User: The target is a DUF6455 family protein from Paracoccaceae: MTHPLGDIRHHFMLSQSMAKVIGADLAHAVHEGRLSQQDWSDAVTRCRGCDWAQACEDWLVAQGEADAAAPATCANAALFRRLAS
The starting antibody Fv is: VH: DVQLQESGPSLVKPSQTLSLTCSVTGDLIILTILSWIRKFPGNRLEYMGFVWDPDNYNYNPSLKSRISITRDTSKNQYYLDLNSVTTEDTATYYCANLVDGYWGQGTLVTVSA VL: DIVLTQSPATLSVTPGNSVSLSCRASQSVSKYLHWYQQKSHESPRLLIKYATTRVSGIPSRFSGSGSGTDFTLSINSVETEDFGMYFCQQRSDSNDTFGGGTKLEIK

The two are predicted to dock like this:
């Protein structure tokens, strides 16, 4: 089953917030060559296709601070976990 | 500290193209979405659009025939071109990260013969 | 386009009193309504995002409420630094729009 992609600006925010909570420094990753523009575009697109965006937003609000473990339901968990190491 | 700074000519003649640059420091434009907004005399704000990449963009329908928004990730700069301007395009032009609420100082562009 | 109608156009208040500013959308924008303050010769400052979420660093006297078509920005115990223009913005579809603004001025 396919569904329309979510709003890009909203999912840009969710992806950035998730990276921050997990401790993945995206700017540093770009400078080190560990995150390309295409990698980031793909990550945002994966987030836009996610069925649990509202629950994701609620979960992010509940964290309040960095260094939480990535939830298994996040489509970008593996990416952000690698960038945080 | 993120800073957005608009630059370009303050005076443009009717029928010409208005071209502005937004220079970004403290953030990488590949990791953000910026928008152009303008404020007319009389305090009316108008969203103009954003472009992140060829498949992820949005232009205000009223401007779609005249507007082009581009970026240069190597210079960390974001650009606005508005073609065929008239005196009704006189406004203060802002670049902004609307999601995080960061706006540039704005630059007044007057369209006059 | 979704039209945002702000009222009143001008609101005169004595510092220390509380006020409410209205933003009404021509169709539902769900929670995707945001509030800005703009003082003379300054850029807009984001106060409230997604109808109710106060931005970090914004004083607690600012609060937002509503969903769908009717939204309110409340300022409890107005301070002299709060005078200026207030705009609502919606980002619920492909074409963002702003309200016409409410001027908050000293009575």
């Amino acid at each position: 089953m396919t569904h329309p992609l979510g709003d890009i600006r909203h999912h840009f925010m969710l992806s950035q917030s998730m990276a921050k909570v997990i401790g993945a420094d995206l700017a540093h990753a770009v400078h080190e060559g560990r995150l390309s523009q295409q990698d980031w575009s793909d990550a945002v697109t994966r987030c836009r296709g996610c069925d649990w965006a509202q629950a994701c937003e609620d979960w992010l609000v509940a964290q309040g601070e960095a260094d939480a473990a990535a939830p298994a339901t996040c489509a970008n968990a593996a990416l952000f976990r690698r960038l945080a190491s | 500290d993120v800073q957005l700074q608009e630059s370009g000519p303050s005076l443009v003649k009717p029928s010409q193209t208005l071209s502005l640059t937004c220079s970004v420091t403290g953030d990488l434009i590949i990791l953000t979405i910026l928008s152009w907004i303008r404020k007319f005399p009389g305090n009316r704000l108008e969203y103009m659009g954003f472009v992140w990449d060829p498949d992820n963009y949005n232009y205000n329908p009223s401007l779609k025939s005249r507007i082009s928004i581009t970026r240069d990730t190597s210079k960390n700069q974001y650009y606005l071109d508005l073609n065929s301007v008239t005196t009704e395009d006189t406004a203060t032009y802002y670049c902004a990260n609307l999601v995080d609420g960061y706006w540039g100082q704005g630059t007044l562009v007057t369209v006059s013969a | 386009d979704i039209v945002l109608t702000q009222s009143p156009a001008t609101l005169s208040v004595t510092p220390g009193n509380s006020v409410s500013l209205s933003c009404r959308a021509s169709q539902s924008v769900s929670k995707y309504l945001h509030w800005y303050q703009q003082k003379s010769h300054e850029s807009p400052r984001l106060l409230i995002k997604y109808a109710t979420t106060r931005v970090s660093g914004i004083p607690s006297r600012f609060s937002g409420s509503g969903s769908g078509t009717d939204f309110t920005l409340s300022i409890n115990s107005v301070e002299t630094e709060d005078f200026g223009m207030y705009f609502c913005q919606q980002r619920s579809d492909s074409n963002d729009t702003f309200g016409g603004g409410t001027k908050l001025e000293i009575k």
How does it sit?

Reply: Numbering is sequential along each chain; binder residues carry HC (heavy chain) or LC (light chain), and unprefixed residues are the target's. HC L28, I30 and L31 cover a hydrophobic patch around V30, with HC L31 reaching L26, A27 and W40. HC I33, F50 and W52 surround I8, R9 and F12. LC D96 pairs with R9, and LC K31 with E57. All structures and outcomes here are computational predictions of the interface, not measurements.

User: What does HC L31V/N56R with LC Y50F do?

Reply: Predicted binding is far weaker. The variant has no reliable pose, so the cause is unclear. The original residues touched the hydrophobic patch, R48 and M13, respectively.

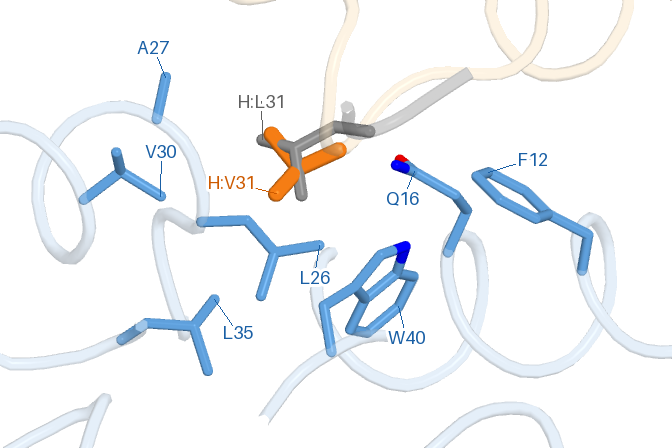
HC L31V near L26, A27, V30 and W40, with the old side chain gray, the new one orange and target residues blue. Only one of the repeated predictions is pictured each time, with dashes for its possible hydrogen bonds; the description keeps to bonds found in a majority of the models.

User: And HC I30T/L31M?

Reply: The modelled interaction gets much weaker, again without a trustworthy pose. Both original residues lay against V30, so disturbing that hydrophobic contact may be responsible.

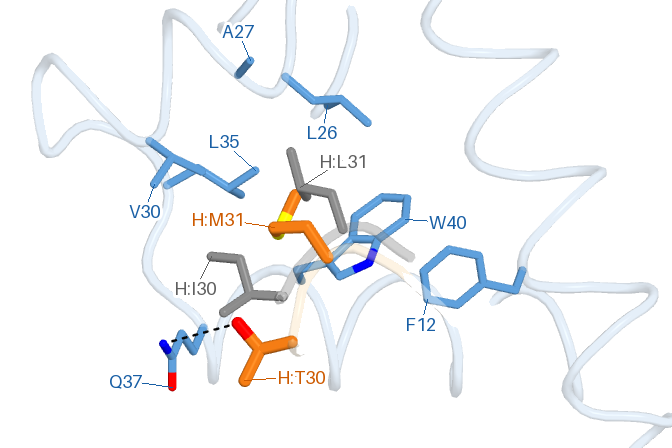
HC I30T/L31M near V30, Q37 and W40.

User: What about HC I33L with LC T53R/R91Q?

Reply: Predicted binding is stronger, and this becomes the working design. HC L33 adds I8 to its contacts with R9 and F12. LC R53, previously an uninvolved threonine, forms a salt bridge with E57. LC Q91 still touches R9 but removes a positive charge beside it. Any of these could contribute.

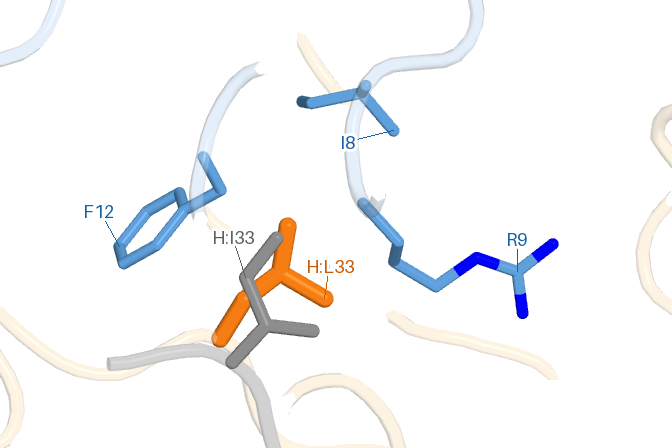
HC I33L beside I8, R9 and F12.

User: HC L31M/L33Y?

Reply: The modelled interaction gets far weaker. HC M31 loses A27, while HC Y33 hydrogen-bonds to R9 but loses I8. Leucine's compact branched shape may fit one or both sites better.

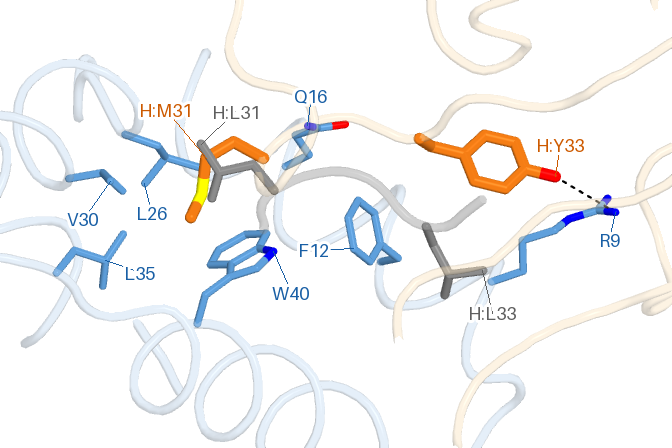
HC L31M/L33Y near R9, F12, V30 and W40.

User: How does HC V99L/D100E fare?

Reply: Predicted binding is about the same, so neither is kept. HC L99 gains F12, but HC E100 loses the aspartate's faint touch on Q16, and HC L33 slips off I8.

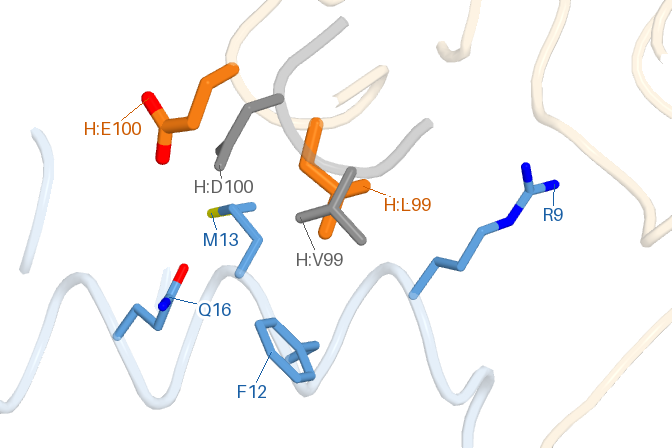
HC V99L/D100E near F12, M13 and Q16.

User: And HC I30M/W52F/V99I?

Reply: The modelled interaction gets stronger, and all three carry forward. The longer HC M30 extends beyond V30 and Q37 to L35 and S36. HC F52 retains F12, W40 and S41 but releases V44, and HC I99 trades R9 for F12. HC N56 gains a hydrogen bond to T45. Better packing may outweigh losses elsewhere, including the LC R53 salt bridge.

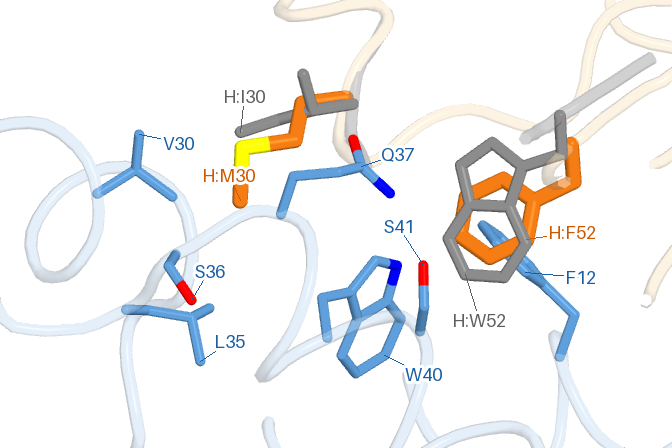
HC I30M/W52F near F12, L35, Q37 and W40.

User: What happens with HC F52I/N56L and LC Y50R?

Reply: Predicted binding holds level, and the working design stays. HC I52 keeps only F12. HC L56 exchanges hydrogen bonds to T45 and R48 for packing against S41, V44 and R48, while LC R50 pairs with E57. Gains and losses plausibly cancel.

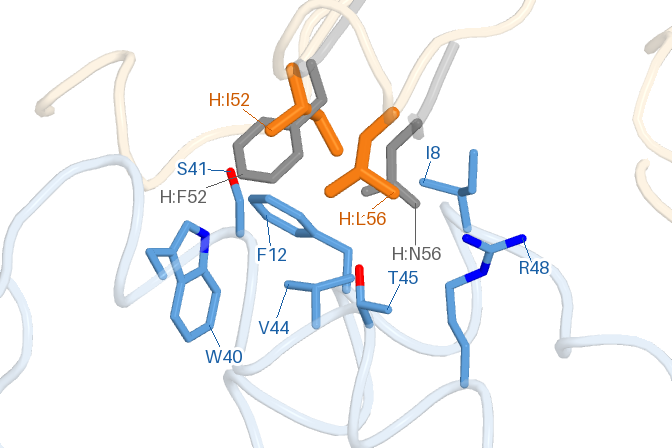
HC F52I/N56L near F12, W40, V44 and R48.

User: HC I29V/M30D/I99V?

Reply: Here predicted binding is weaker. HC position 29 makes no steady contact either way. HC D30 only grazes Q37 and W40, and HC V99 gives up F12 for R9. A short, charged aspartate probably cannot replace methionine against V30 and L35.

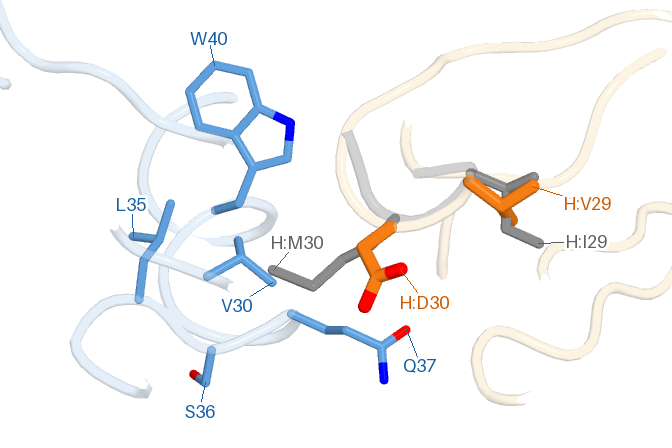
HC I29V/M30D near V30, L35 and Q37.

User: What about HC M30T/Y57L?

Reply: The modelled interaction gets weaker. HC T30 reaches only Q37, HC L57 loses the tyrosine's slight contact with I8, and HC N56 loses its hydrogen bonds. Restored light-chain contacts with R9, M13 and E57 apparently do not compensate.

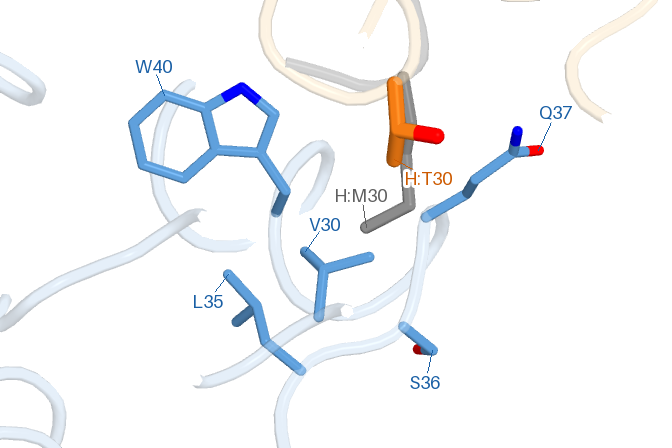
HC M30T near V30, L35, S36 and Q37.

User: And HC L31M/F52K/D53Y?

Reply: Predicted binding is much weaker. HC M31 swaps A27 for L35. HC K52 hydrogen-bonds to S41 but abandons F12 and W40, and HC N56 loses its contacts. HC Y53 gains Q37 and Q38, seemingly too little to offset replacing a ring with a charge beside those aromatics.

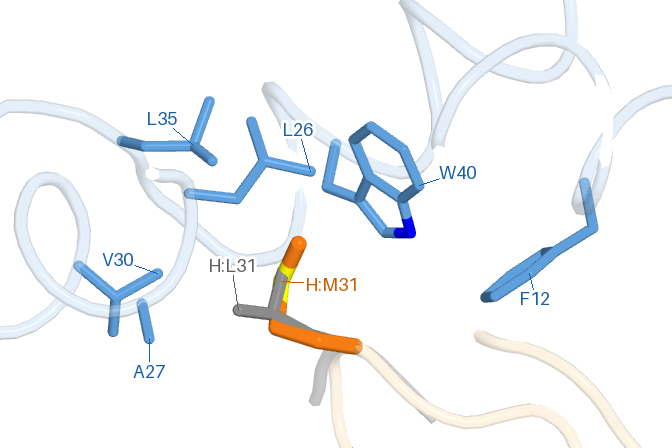
HC L31M near A27, V30, L35 and W40.

User: What does HC T32K/L98M do?

Reply: Predicted binding is stronger, and both join the working design. Where threonine just brushed F12, the long HC K32 hydrogen-bonds to Q16. HC D100 also bonds to Q16, and the HC L31 backbone switches from Q16 to W40. HC M98 loses a marginal touch on R9, so the new polar network is the likelier explanation, though it is not isolated.

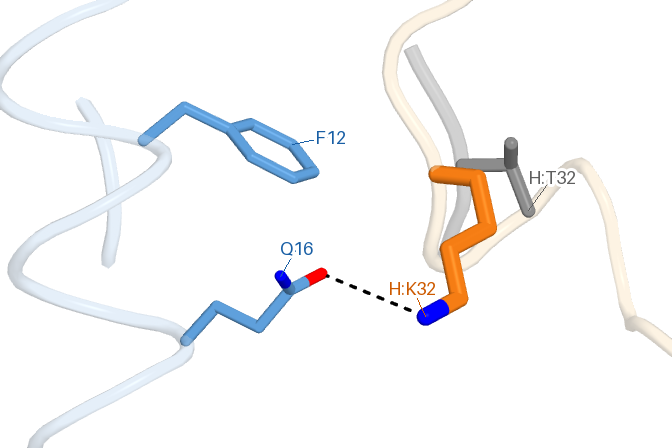
HC T32K near F12 and Q16.

User: HC D53I/D100V?

Reply: The modelled interaction gets weaker. These hydrophobic side chains cannot make the aspartates' hydrogen bonds to S41 and Q16, which probably matters. HC N56 also loses its bonds, although HC T73 picks up Q37.

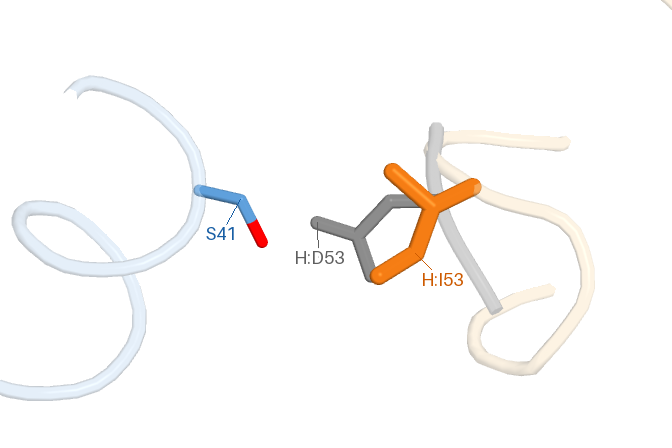
HC D53I beside S41.

User: How about HC K32R with LC Y32F?

Reply: Predicted binding is essentially unchanged, and neither is adopted. HC R32 preserves the bond to Q16, and LC F32 still rests on H10, suggesting the tyrosine hydroxyl is dispensable.

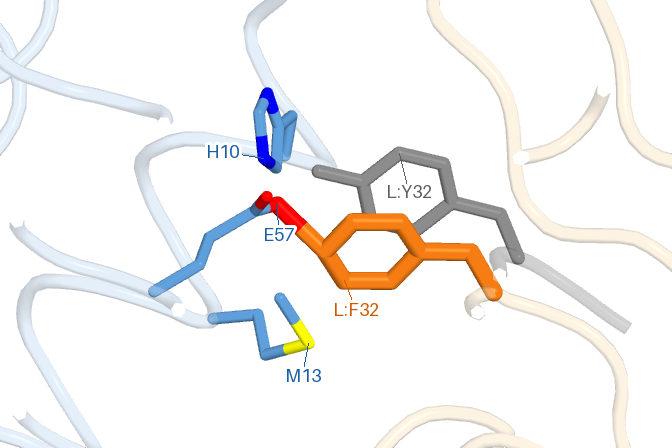
LC Y32F near H10, M13 and E57, with the old binder overlaid on the new pose.

User: And HC L33D with LC Y50V/Q91D?

Reply: The modelled interaction gets far weaker. HC D33 scarcely reaches R9 and F12, LC V50 loses H10 and M13, and LC D91 hardly meets R9. Neither aspartate forms a salt bridge, so packing seems to be lost for little return.

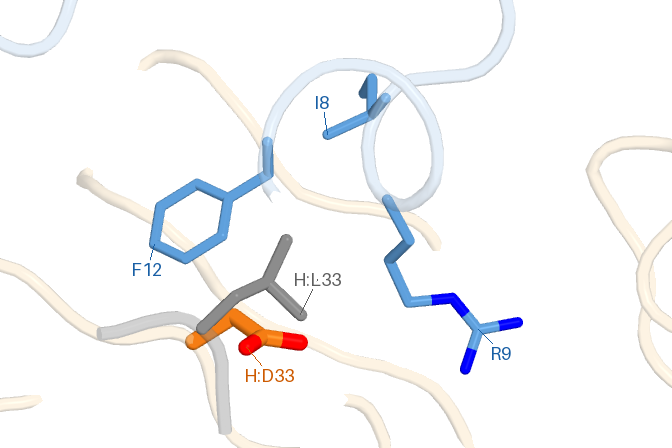
HC L33D beside I8, R9 and F12.

User: What about HC F50L with LC Y32R/Q91D?

Reply: Predicted binding is weaker. LC D91 does form a salt bridge with R9 here, but HC L50 loses R9 while keeping I8, and LC R32 only skims D7 and H10. The LC K31 bridge to E57 also disappears. Losing the rings may cost more than the charge pair provides.

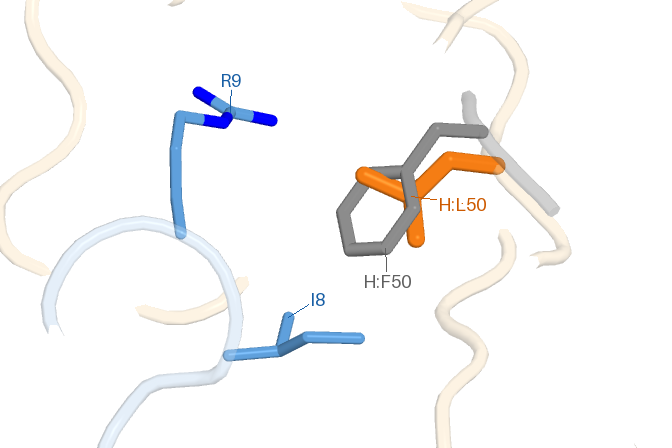
HC F50L beside I8 and R9.

User: And HC F52P/D53S?

Reply: The modelled interaction gets weaker. HC P52 touches I8 instead of F12, W40 and S41, HC S53 loses the hydrogen bond to S41, and HC N56 loses its bonds too. Proline may both underfill the site and reshape the loop.

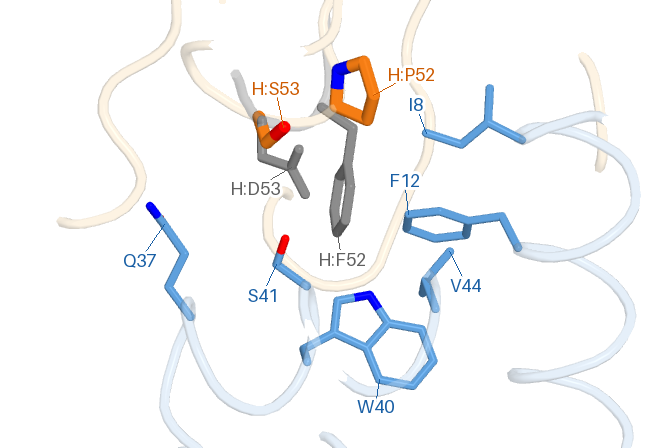
HC F52P/D53S near I8, F12, W40 and S41.

User: Which design comes out best, and what does this target want?

Reply: The best carries HC I30M/T32K/I33L/W52F/L98M/V99I and LC T53R/R91Q: VH: DVQLQESGPSLVKPSQTLSLTCSVTGDLIMLKLLSWIRKFPGNRLEYMGFVFDPDNYNYNPSLKSRISITRDTSKNQYYLDLNSVTTEDTATYYCANMIDGYWGQGTLVTVSA VL: DIVLTQSPATLSVTPGNSVSLSCRASQSVSKYLHWYQQKSHESPRLLIKYATRRVSGIPSRFSGSGSGTDFTLSINSVETEDFGMYFCQQQSDSNDTFGGGTKLEIK

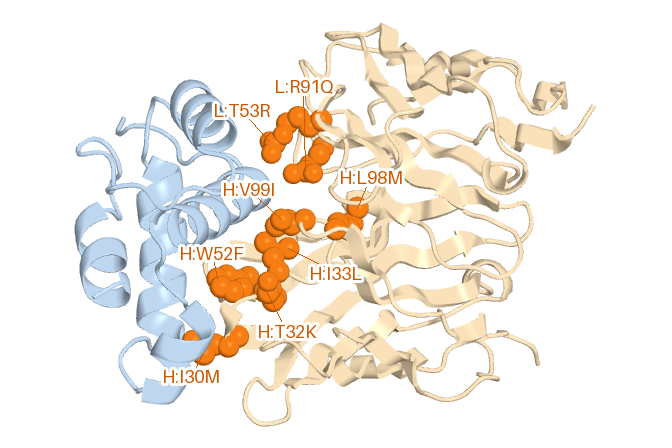
The whole final complex, with the target pale blue, the binder pale orange and side chains that differ from the start as orange spheres.

Its predicted binding is far stronger than the start's, with a confidently modelled interface. Because mutations came in groups, individual preferences are inferences.

The predictions favor hydrophobic coverage of L26, A27, V30 and W40, with leucine at HC 31 and a long nonpolar side chain at HC 30. Around I8, R9, F12 and M13, they favor HC L33, F50, F52 and I99, although isoleucine at HC 52 is tolerated alongside other changes. Rings at LC 32 and 50 suit H10 and M13.

Polar target residues are best served by matching partners: lysine or arginine at HC 32 and aspartate at HC 100 for Q16, HC D53 for S41, HC N56 for T45 and R48, and positive LC K31 and R53 for E57. Beside R9, the predictions favor LC D96 with a neutral LC Q91.

They disfavor short polar residues at HC 30, aspartate or tyrosine at HC 33, lysine or proline at HC 52, and trading packing for extra charge near R9. Above all, they favor keeping HC L31: every variant that replaces it has far weaker predicted binding.